Researcher: The target is the bacterial S23 ribosomal protein.

Target sequence: MDFKSLKAYVIAFELAMKIFEISKKFPKEETYSLTDQIRRSSRSVCSNIAEAYRKRNYPNHFKSKLTDSDSENAETQSWLHFAKECGYLTKLEFEESNLKSEEVGKILNYMINNPGKFGVKVQ

Starting minibinder sequence: RLSAATRFHKIARHFEELLAEAEASGADDELARKKKAMYRRNIRRYKRLEREARARGDKIPDRFR

The two are predicted to dock like this:
Amino acid sequence: MDFKSLKAYVIAFELAMKIFEISKKFPKEETYSLTDQIRRSSRSVCSNIAEAYRKRNYPNHFKSKLTDSDSENAETQSWLHFAKECGYLTKLEFEESNLKSEEVGKILNYMINNPGKFGVKVQ
Amino acid sequence: RLSAATRFHKIARHFEELLAEAEASGADDELARKKKAMYRRNIRRYKRLEREARARGDKIPDRFR
Repeated sequence: MDFKSLKAYVIAFELAMKIFEISKKFPKEETYSLTDQIRRSSRSVCSNIAEAYRKRNYPNHFKSKLTDSDSENAETQSWLHFAKECGYLTKLEFEESNLKSEEVGKILNYMINNPGKFGVKVQ
Repeated sequence: RLSAATRFHKIARHFEELLAEAEASGADDELARKKKAMYRRNIRRYKRLEREARARGDKIPDRFR
């Protein structure tokens, strides 16, 4: 419940929902490839943030799950780039999605470097 | 319009390029290791999918090899 108010979670959720909507128009040939992968990775960003928040009593697990989230965010950026190069995204769709992904990455980095501000217990 | 094998080949190449860049950087922190693992996983997945598509008769134009 508390994780749903985290800025990282809110923006990551908005990005995942945006990717779901814009990927509806991807060619059917991508259904079990790019479309499936970008939806999975963008949703994993969200779930890893939620898990990290629930593991605040374990600083190393908190960092590890946020790092997993950041890796999934990087995978999402890679799929966005490929989708743009294949012509599946308008310029605006790519730019808006990429900006949200970059913002998520910045907030994840802030959380990793400032765990005490998020209720992480000191060892 | 691209065949399945060609699409899978291009995806694997994309992640191969990202992996090469990451290895050249020399970064070895936790995030860097996780990203390289993700690139390698995607390379393996899409090389397998490419082989399976080729076994079904799909072809990769020479310019993409």

Modeller: Every structure and outcome here is a prediction, with no measured affinity behind it.

Researcher: The first candidate is K35Y. Binder Lys35, on helix 2, rests against target Ser71 and Ala74. What does tyrosine do there?

Modeller: The predicted effect is strongly negative, so the starting design remains the template. No reliable bound arrangement emerges. Tyrosine may be too bulky to fit against these small target residues.

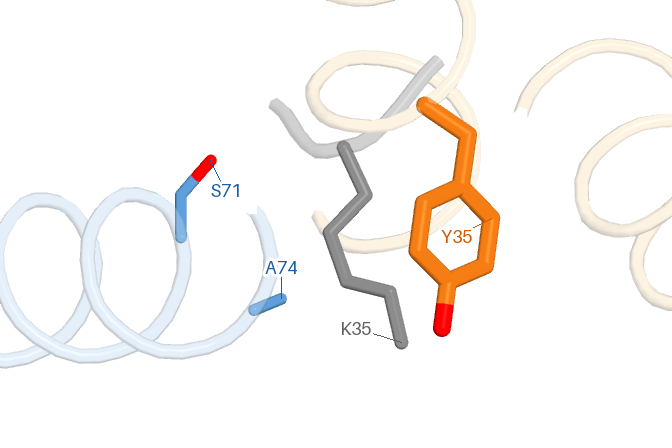
K35Y laid onto the earlier design's pose near target Ser71 and Ala74, with the old side chain gray, the new one orange and target residues blue. Throughout, dashed lines are the polar contacts of just the one model drawn; some don't hold up in repeat predictions, and the text doesn't count them.

Researcher: What about I11M? Binder Ile11, on helix 1, touches target Trp79 and Phe82.

Modeller: It ranks lower and is dropped. Methionine reaches the same rings and binder Asn42 gains contact with target Trp79, but binder Tyr46 loses target Ser33. The stiffer, branched isoleucine probably seats the helix better.

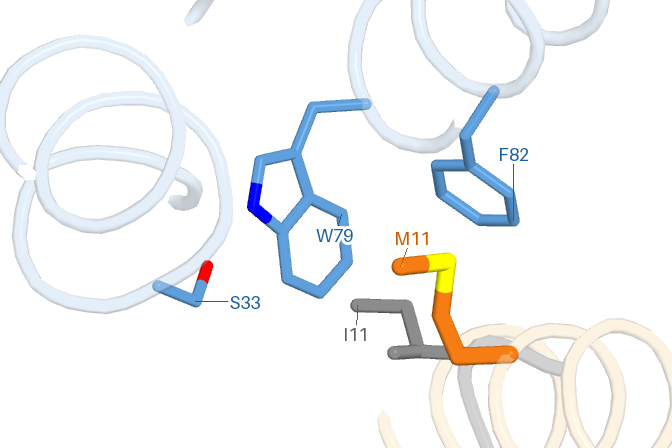
I11M with target Ser33, Trp79 and Phe82.

Researcher: M38V replaces a binder methionine on helix 2 that lies across target Ala74 and Glu75.

Modeller: That is expected to hurt badly, and Met38 stays. The binder's placement becomes uncertain, perhaps because valine is too short to cover that surface and is less suited to a helix.

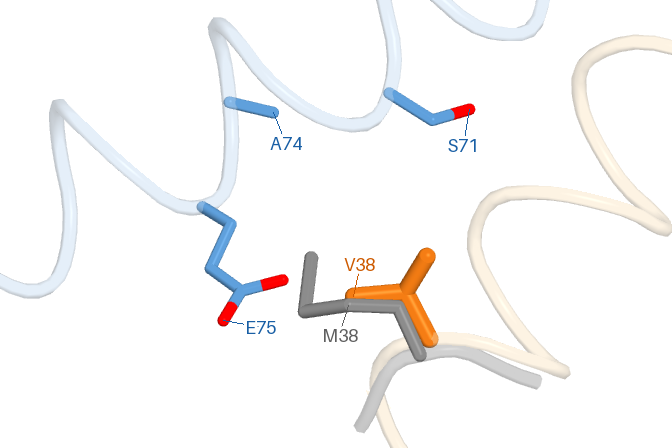
M38V beside target Ser71, Ala74 and Glu75.

Researcher: And H14F? Binder His14, on helix 1, hydrogen-bonds to the backbone of target Ser78 and leans on target His81 and Phe82.

Modeller: This is predicted to strengthen binding, and it becomes the template. Phenylalanine gives up the hydrogen bond but lies against target Ser78, His81 and Phe82. A nonpolar ring seems worth more on this aromatic patch than the lost bond.

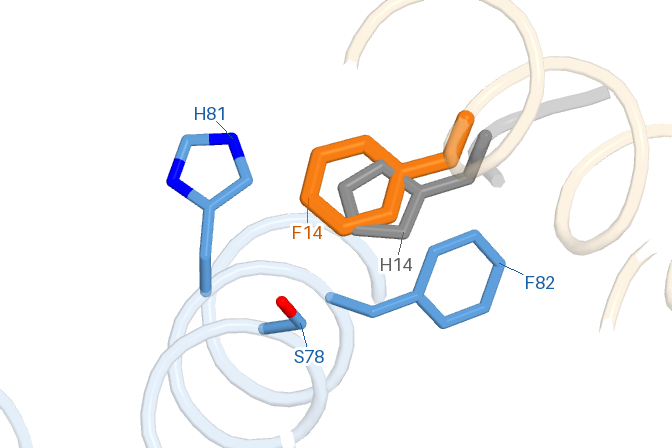
H14F with target Ser78, His81 and Phe82.

Researcher: R7Y comes with R45T. Binder Arg7, on helix 1, touches target Glu29 and forms a salt bridge with target Glu30. Binder Arg45, on helix 2, only grazes target Tyr32 and Gln37.

Modeller: The pair ranks far lower, and neither edit is kept. Tyr7 hydrogen-bonds to target Glu30 and meets target Phe82, which binder Lys10 no longer touches, while Thr45 makes no lasting contact. Losing positive charge beside the target's glutamates may matter, but the edits cannot be separated.

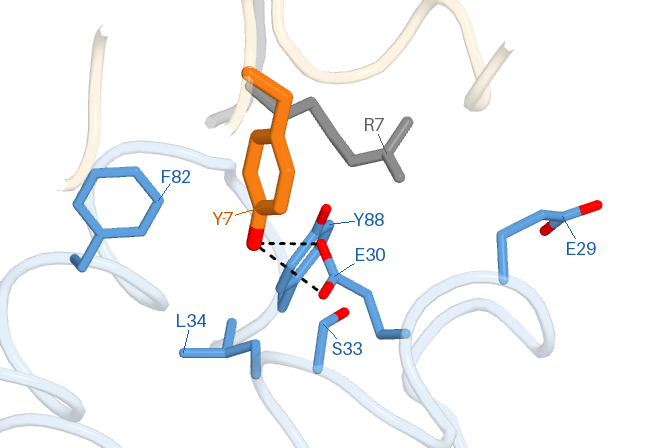
R7Y among target Glu29, Glu30, Ser33 and Phe82.

Researcher: How does N42S fare? Binder Asn42, on helix 2, hydrogen-bonds to target Glu75.

Modeller: It is predicted to weaken binding sharply, so Asn42 remains. The candidate has no well-defined position on the target. Serine can donate a hydrogen bond too, but it may not reach the glutamate.

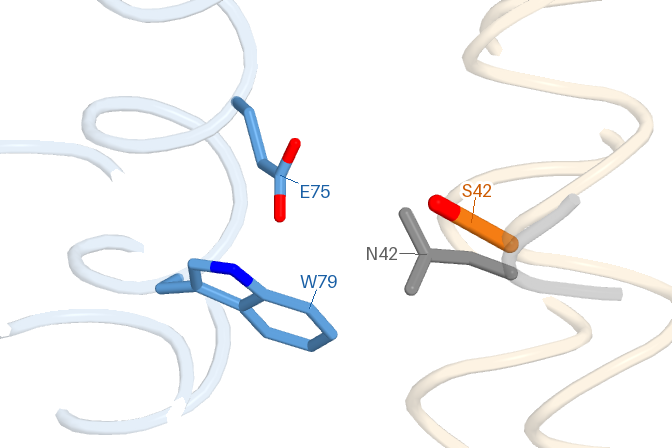
N42S near target Glu75 and Trp79.

Researcher: E30L and Y46I come together on helix 2. The binder's own Glu30 rests on target Thr67, and binder Tyr46 hydrogen-bonds to target Ser33 while touching target Trp79.

Modeller: Their predicted effect is strongly negative, and the template stands. Leu30 still meets target Thr67, and Ile46 keeps target Trp79 but loses Ser33. Binder Lys34 also loses its bond to the backbone of target Ser64. Removing either the ring or the charge could be responsible.

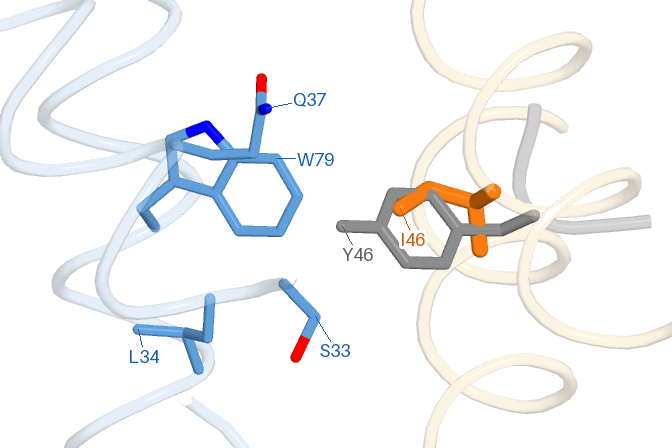
Y46I with target Ser33, Leu34, Gln37 and Trp79.

Researcher: What of L18I with L31V? Binder Leu18, on helix 1, brushes target Ser78, and binder Leu31, on helix 2, sits among target Thr67, Asp70 and Ser71.

Modeller: This candidate ranks much lower, so both leucines stay. Ile18 remains marginal, and Val31 reaches only target Thr67. Binder Lys34 and Lys35 gain polar contacts without making up the difference. Valine's shorter reach is a plausible cause, though both edits also add branching next to the backbone, which helices tend to disfavor.

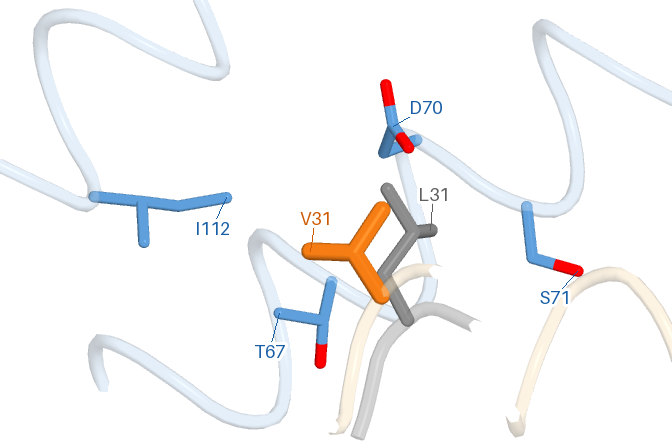
L31V beside target Thr67, Asp70 and Ser71.

Researcher: F14Y adds a hydroxyl to the binder ring that contacts target Ser78, His81 and Phe82.

Modeller: The predicted effect is about neutral, and the template keeps Phe14. Tyrosine touches the same residues with no new hydrogen bond, suggesting that the ring does the work.

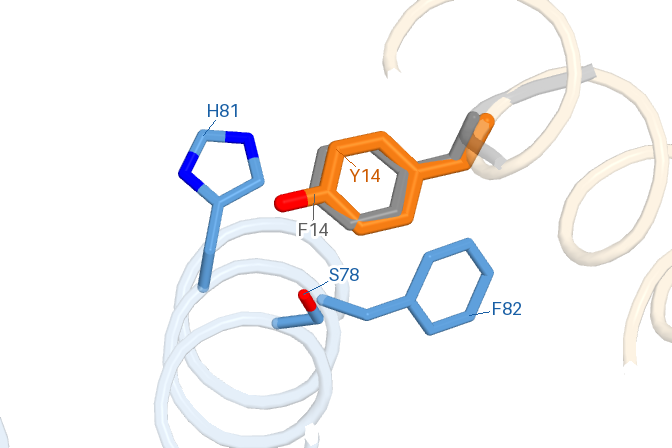
F14Y against target Ser78, His81 and Phe82.

Researcher: And K34Q? Binder Lys34, on helix 2, forms a salt bridge with target Asp68, hydrogen-bonds to the side chain and backbone of target Ser64, and lies along target Thr67.

Modeller: It is expected to hurt greatly and is discarded. No dependable complex is predicted. Glutamine is shorter and neutral, so it probably cannot replace a charged tip that engages both the aspartate and the serine.

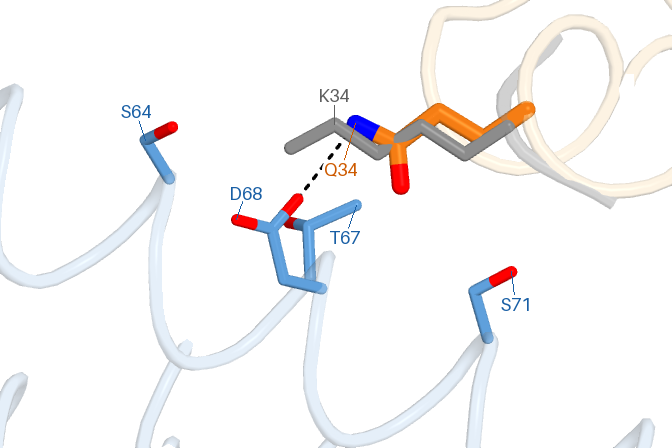
K34Q with target Ser64, Thr67, Asp68 and Ser71.

Researcher: I11M now comes with K34D. That changes the same binder lysine, along with the isoleucine against target Trp79 and Phe82.

Modeller: Together they rank far lower, and neither carries forward. The binder cannot be placed with confidence. Aspartate would likely repel target Asp68, although I11M is unfavorable alone and may share in the loss.

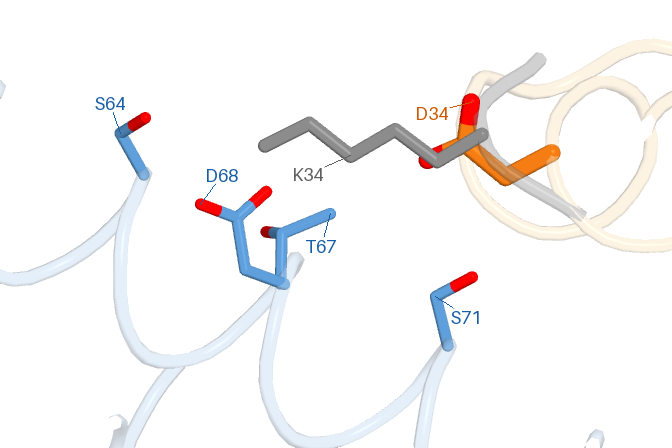
K34D near target Ser64, Thr67, Asp68 and Ser71.

Researcher: What happens with E30H, where binder Glu30 touches target Thr67?

Modeller: Predicted binding weakens greatly, so the glutamate stays. The bound arrangement is uncertain, and the modest original contact does not explain so large a drop.

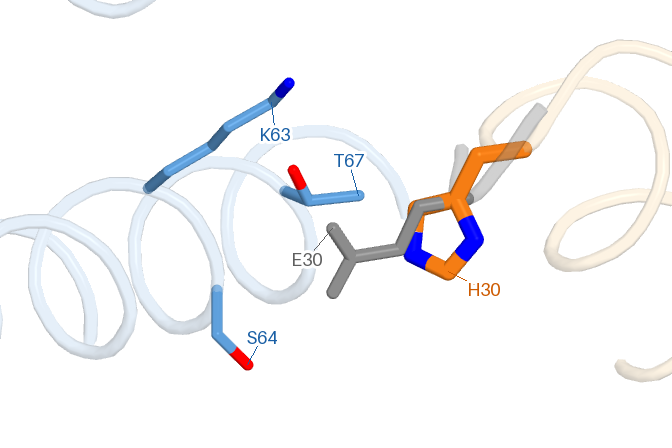
Binder edit E30H beside target Lys63, Ser64 and Thr67.

Researcher: R7V replaces the binder arginine that lies against target Glu29 and pairs with target Glu30.

Modeller: The predicted effect is large and negative, and Arg7 is retained. Valine hardly reaches target Glu30. Elsewhere, binder Met38 loses target Ala74, and binder Tyr46 loses its hydrogen bond to target Ser33. A short, nonpolar side chain seems to offer little to this acidic patch.

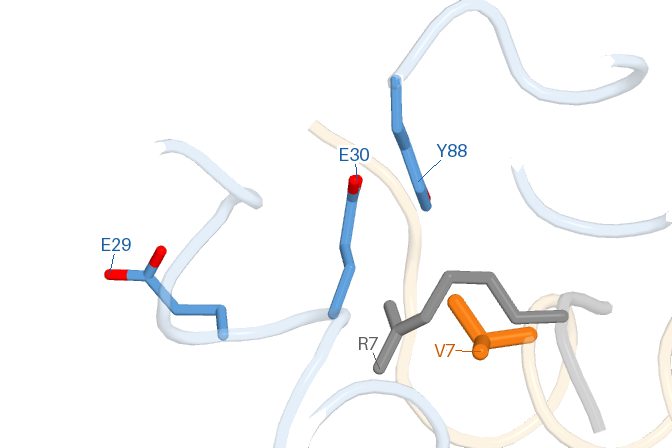
R7V with target Glu29, Glu30 and Tyr88.

Researcher: How about F14T, at the binder phenylalanine covering target Ser78, His81 and Phe82?

Modeller: It ranks far below the template and is set aside. Threonine only skims target Phe82, and a new salt bridge from binder Arg41 to target Glu75 does not compensate. The patch appears to need the broad face of a ring.

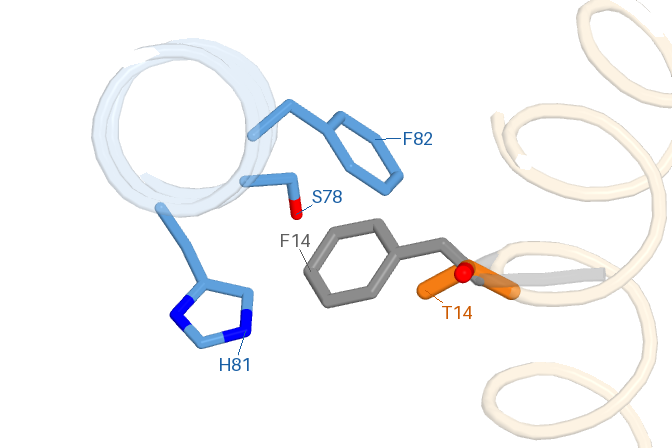
F14T near target Ser78, His81 and Phe82.

Researcher: F8Y is paired with P61D. Binder Phe8, on helix 1, lightly brushes target Ser33, while binder Pro61 sits in a loop with no persistent target contact.

Modeller: The pair is expected to help, and both edits enter the template. Tyr8 still only brushes target Ser33, and Asp61 makes no stable contact. The contacts do not explain the gain, and neither edit can be credited alone.

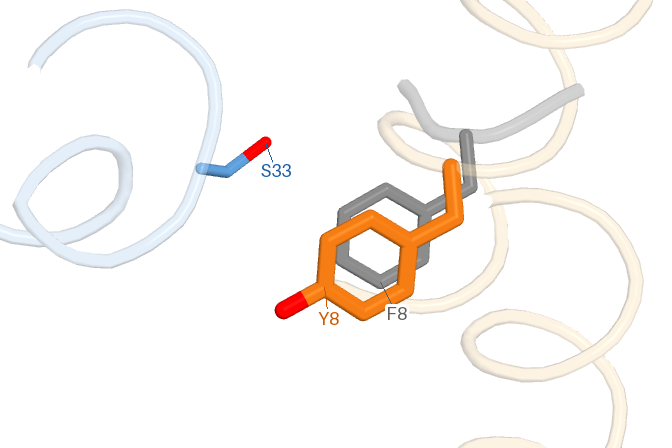
F8Y beside target Ser33.

Researcher: What does R7N do? In this template, binder Arg7 lies against target Glu29 and hydrogen-bonds to its backbone.

Modeller: It is predicted to weaken binding, so arginine stays. Asparagine hydrogen-bonds to target Glu30 but loses target Glu29. A polar group may partly serve here, while lacking arginine's reach and charge.

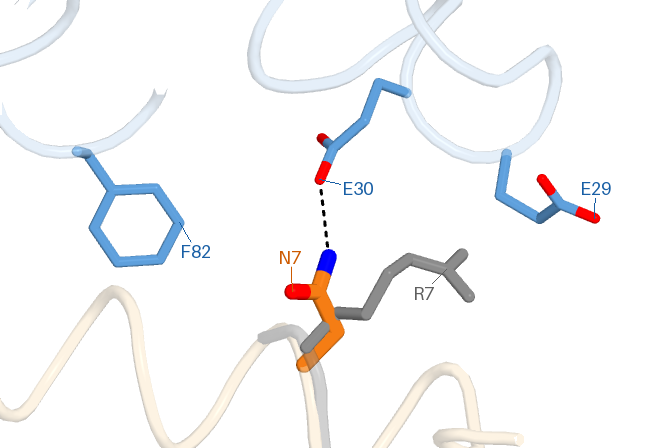
R7N with target Glu29, Glu30 and Phe82.

Researcher: And Y46W? Binder Tyr46 hydrogen-bonds to target Ser33 and rests against target Trp79.

Modeller: The predicted effect is positive, making this the new template. Tryptophan loses the hydrogen bond but spreads across target Ser33, Gln37 and Trp79. Its larger ring system probably gains more by covering that surface than the hydroxyl contributes.

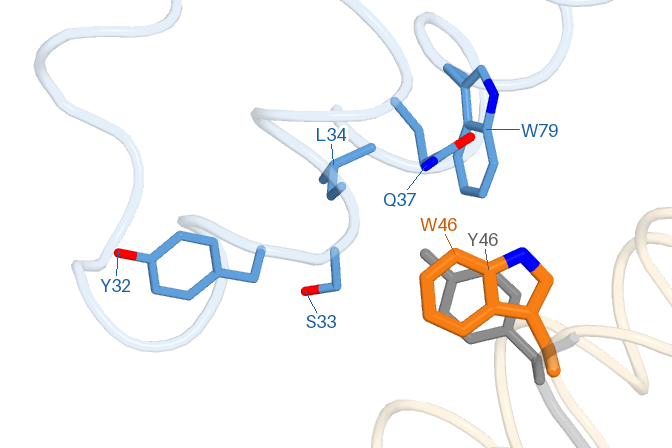
Y46W among target Tyr32, Ser33, Leu34, Gln37 and Trp79.

Researcher: F14I comes with M38F. Binder Phe14 contacts target Ser78, His81 and Phe82, and binder Met38 contacts target Ala74 and Glu75.

Modeller: They are expected to hurt severely, and both are dropped. No convincing placement emerges. Isoleucine removes a favored ring, and phenylalanine may crowd a site that suits flexible methionine, but their separate effects are unknown.

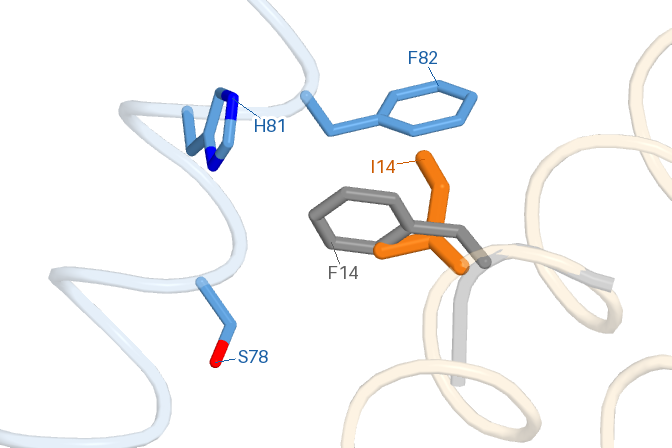
F14I laid onto the earlier design's pose, with target Ser78, His81 and Phe82.

Researcher: What about K35H? In the current template, binder Lys35 touches target Ala74.

Modeller: It ranks about level, so the template is unchanged. Histidine keeps target Ala74 and hydrogen-bonds to target Asp70. Nearby, binder Glu30 trades target Thr67 for a salt bridge with target Lys63, and binder Lys34 swaps its bond to the backbone of target Ser64 for one to Thr67. These and other gains and losses may cancel.

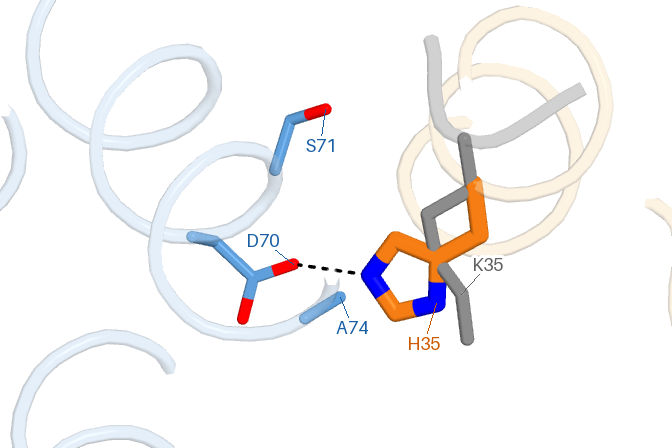
K35H beside target Asp70, Ser71 and Ala74.

Researcher: Which design is best overall?

Modeller: The one carrying F8Y, H14F, Y46W and P61D. It ranks far higher than the start, and its interface is predicted with confidence.

Final sequence: RLSAATRYHKIARFFEELLAEAEASGADDELARKKKAMYRRNIRRWKRLEREARARGDKIDDRFR

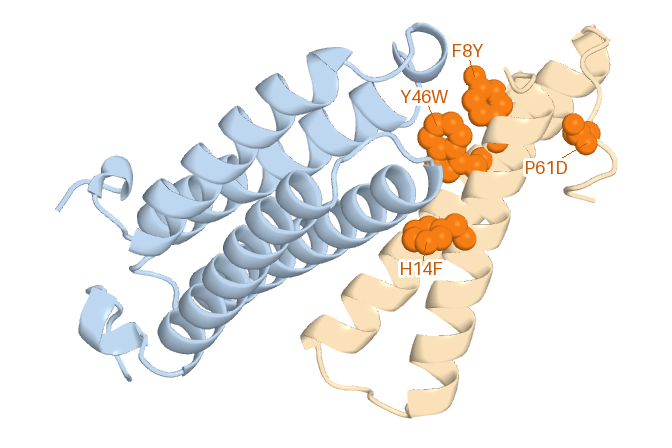
The whole final complex, with the target pale blue, the binder pale orange and the side chains that differ from the start as orange spheres.

Researcher: What does this target want from a binder?

Modeller: The predictions favor broad, nonpolar side chains around target Trp79, His81 and Phe82. On binder helix 1, that means Ile11, Phe15 and phenylalanine or tyrosine at position 14, though Phe15 is supported only by its contacts. On helix 2, it means tryptophan at position 46. At both 14 and 46, a larger ring is preferred even at the cost of a hydrogen bond. Binder Leu31 and Met38 extend the packing along the target helix from Thr67 to Glu75.

They also favor polar side chains long enough to reach the target's acidic residues: binder Arg7 at target Glu29 and Glu30, binder Lys34 at target Asp68 and neighboring Ser64, and binder Asn42 at target Glu75. Binder Glu30 and the Tyr8 and Asp61 pair are favored too, for reasons the contacts leave unclear.

In the binder, the predictions argue against shortening the side chains at 7, 34, 38 or 42, removing the positive charge at 7 or 34, losing the ring at 14, or putting methionine at 11. Position 35 accepts lysine or histidine, but the larger tyrosine is strongly disfavored.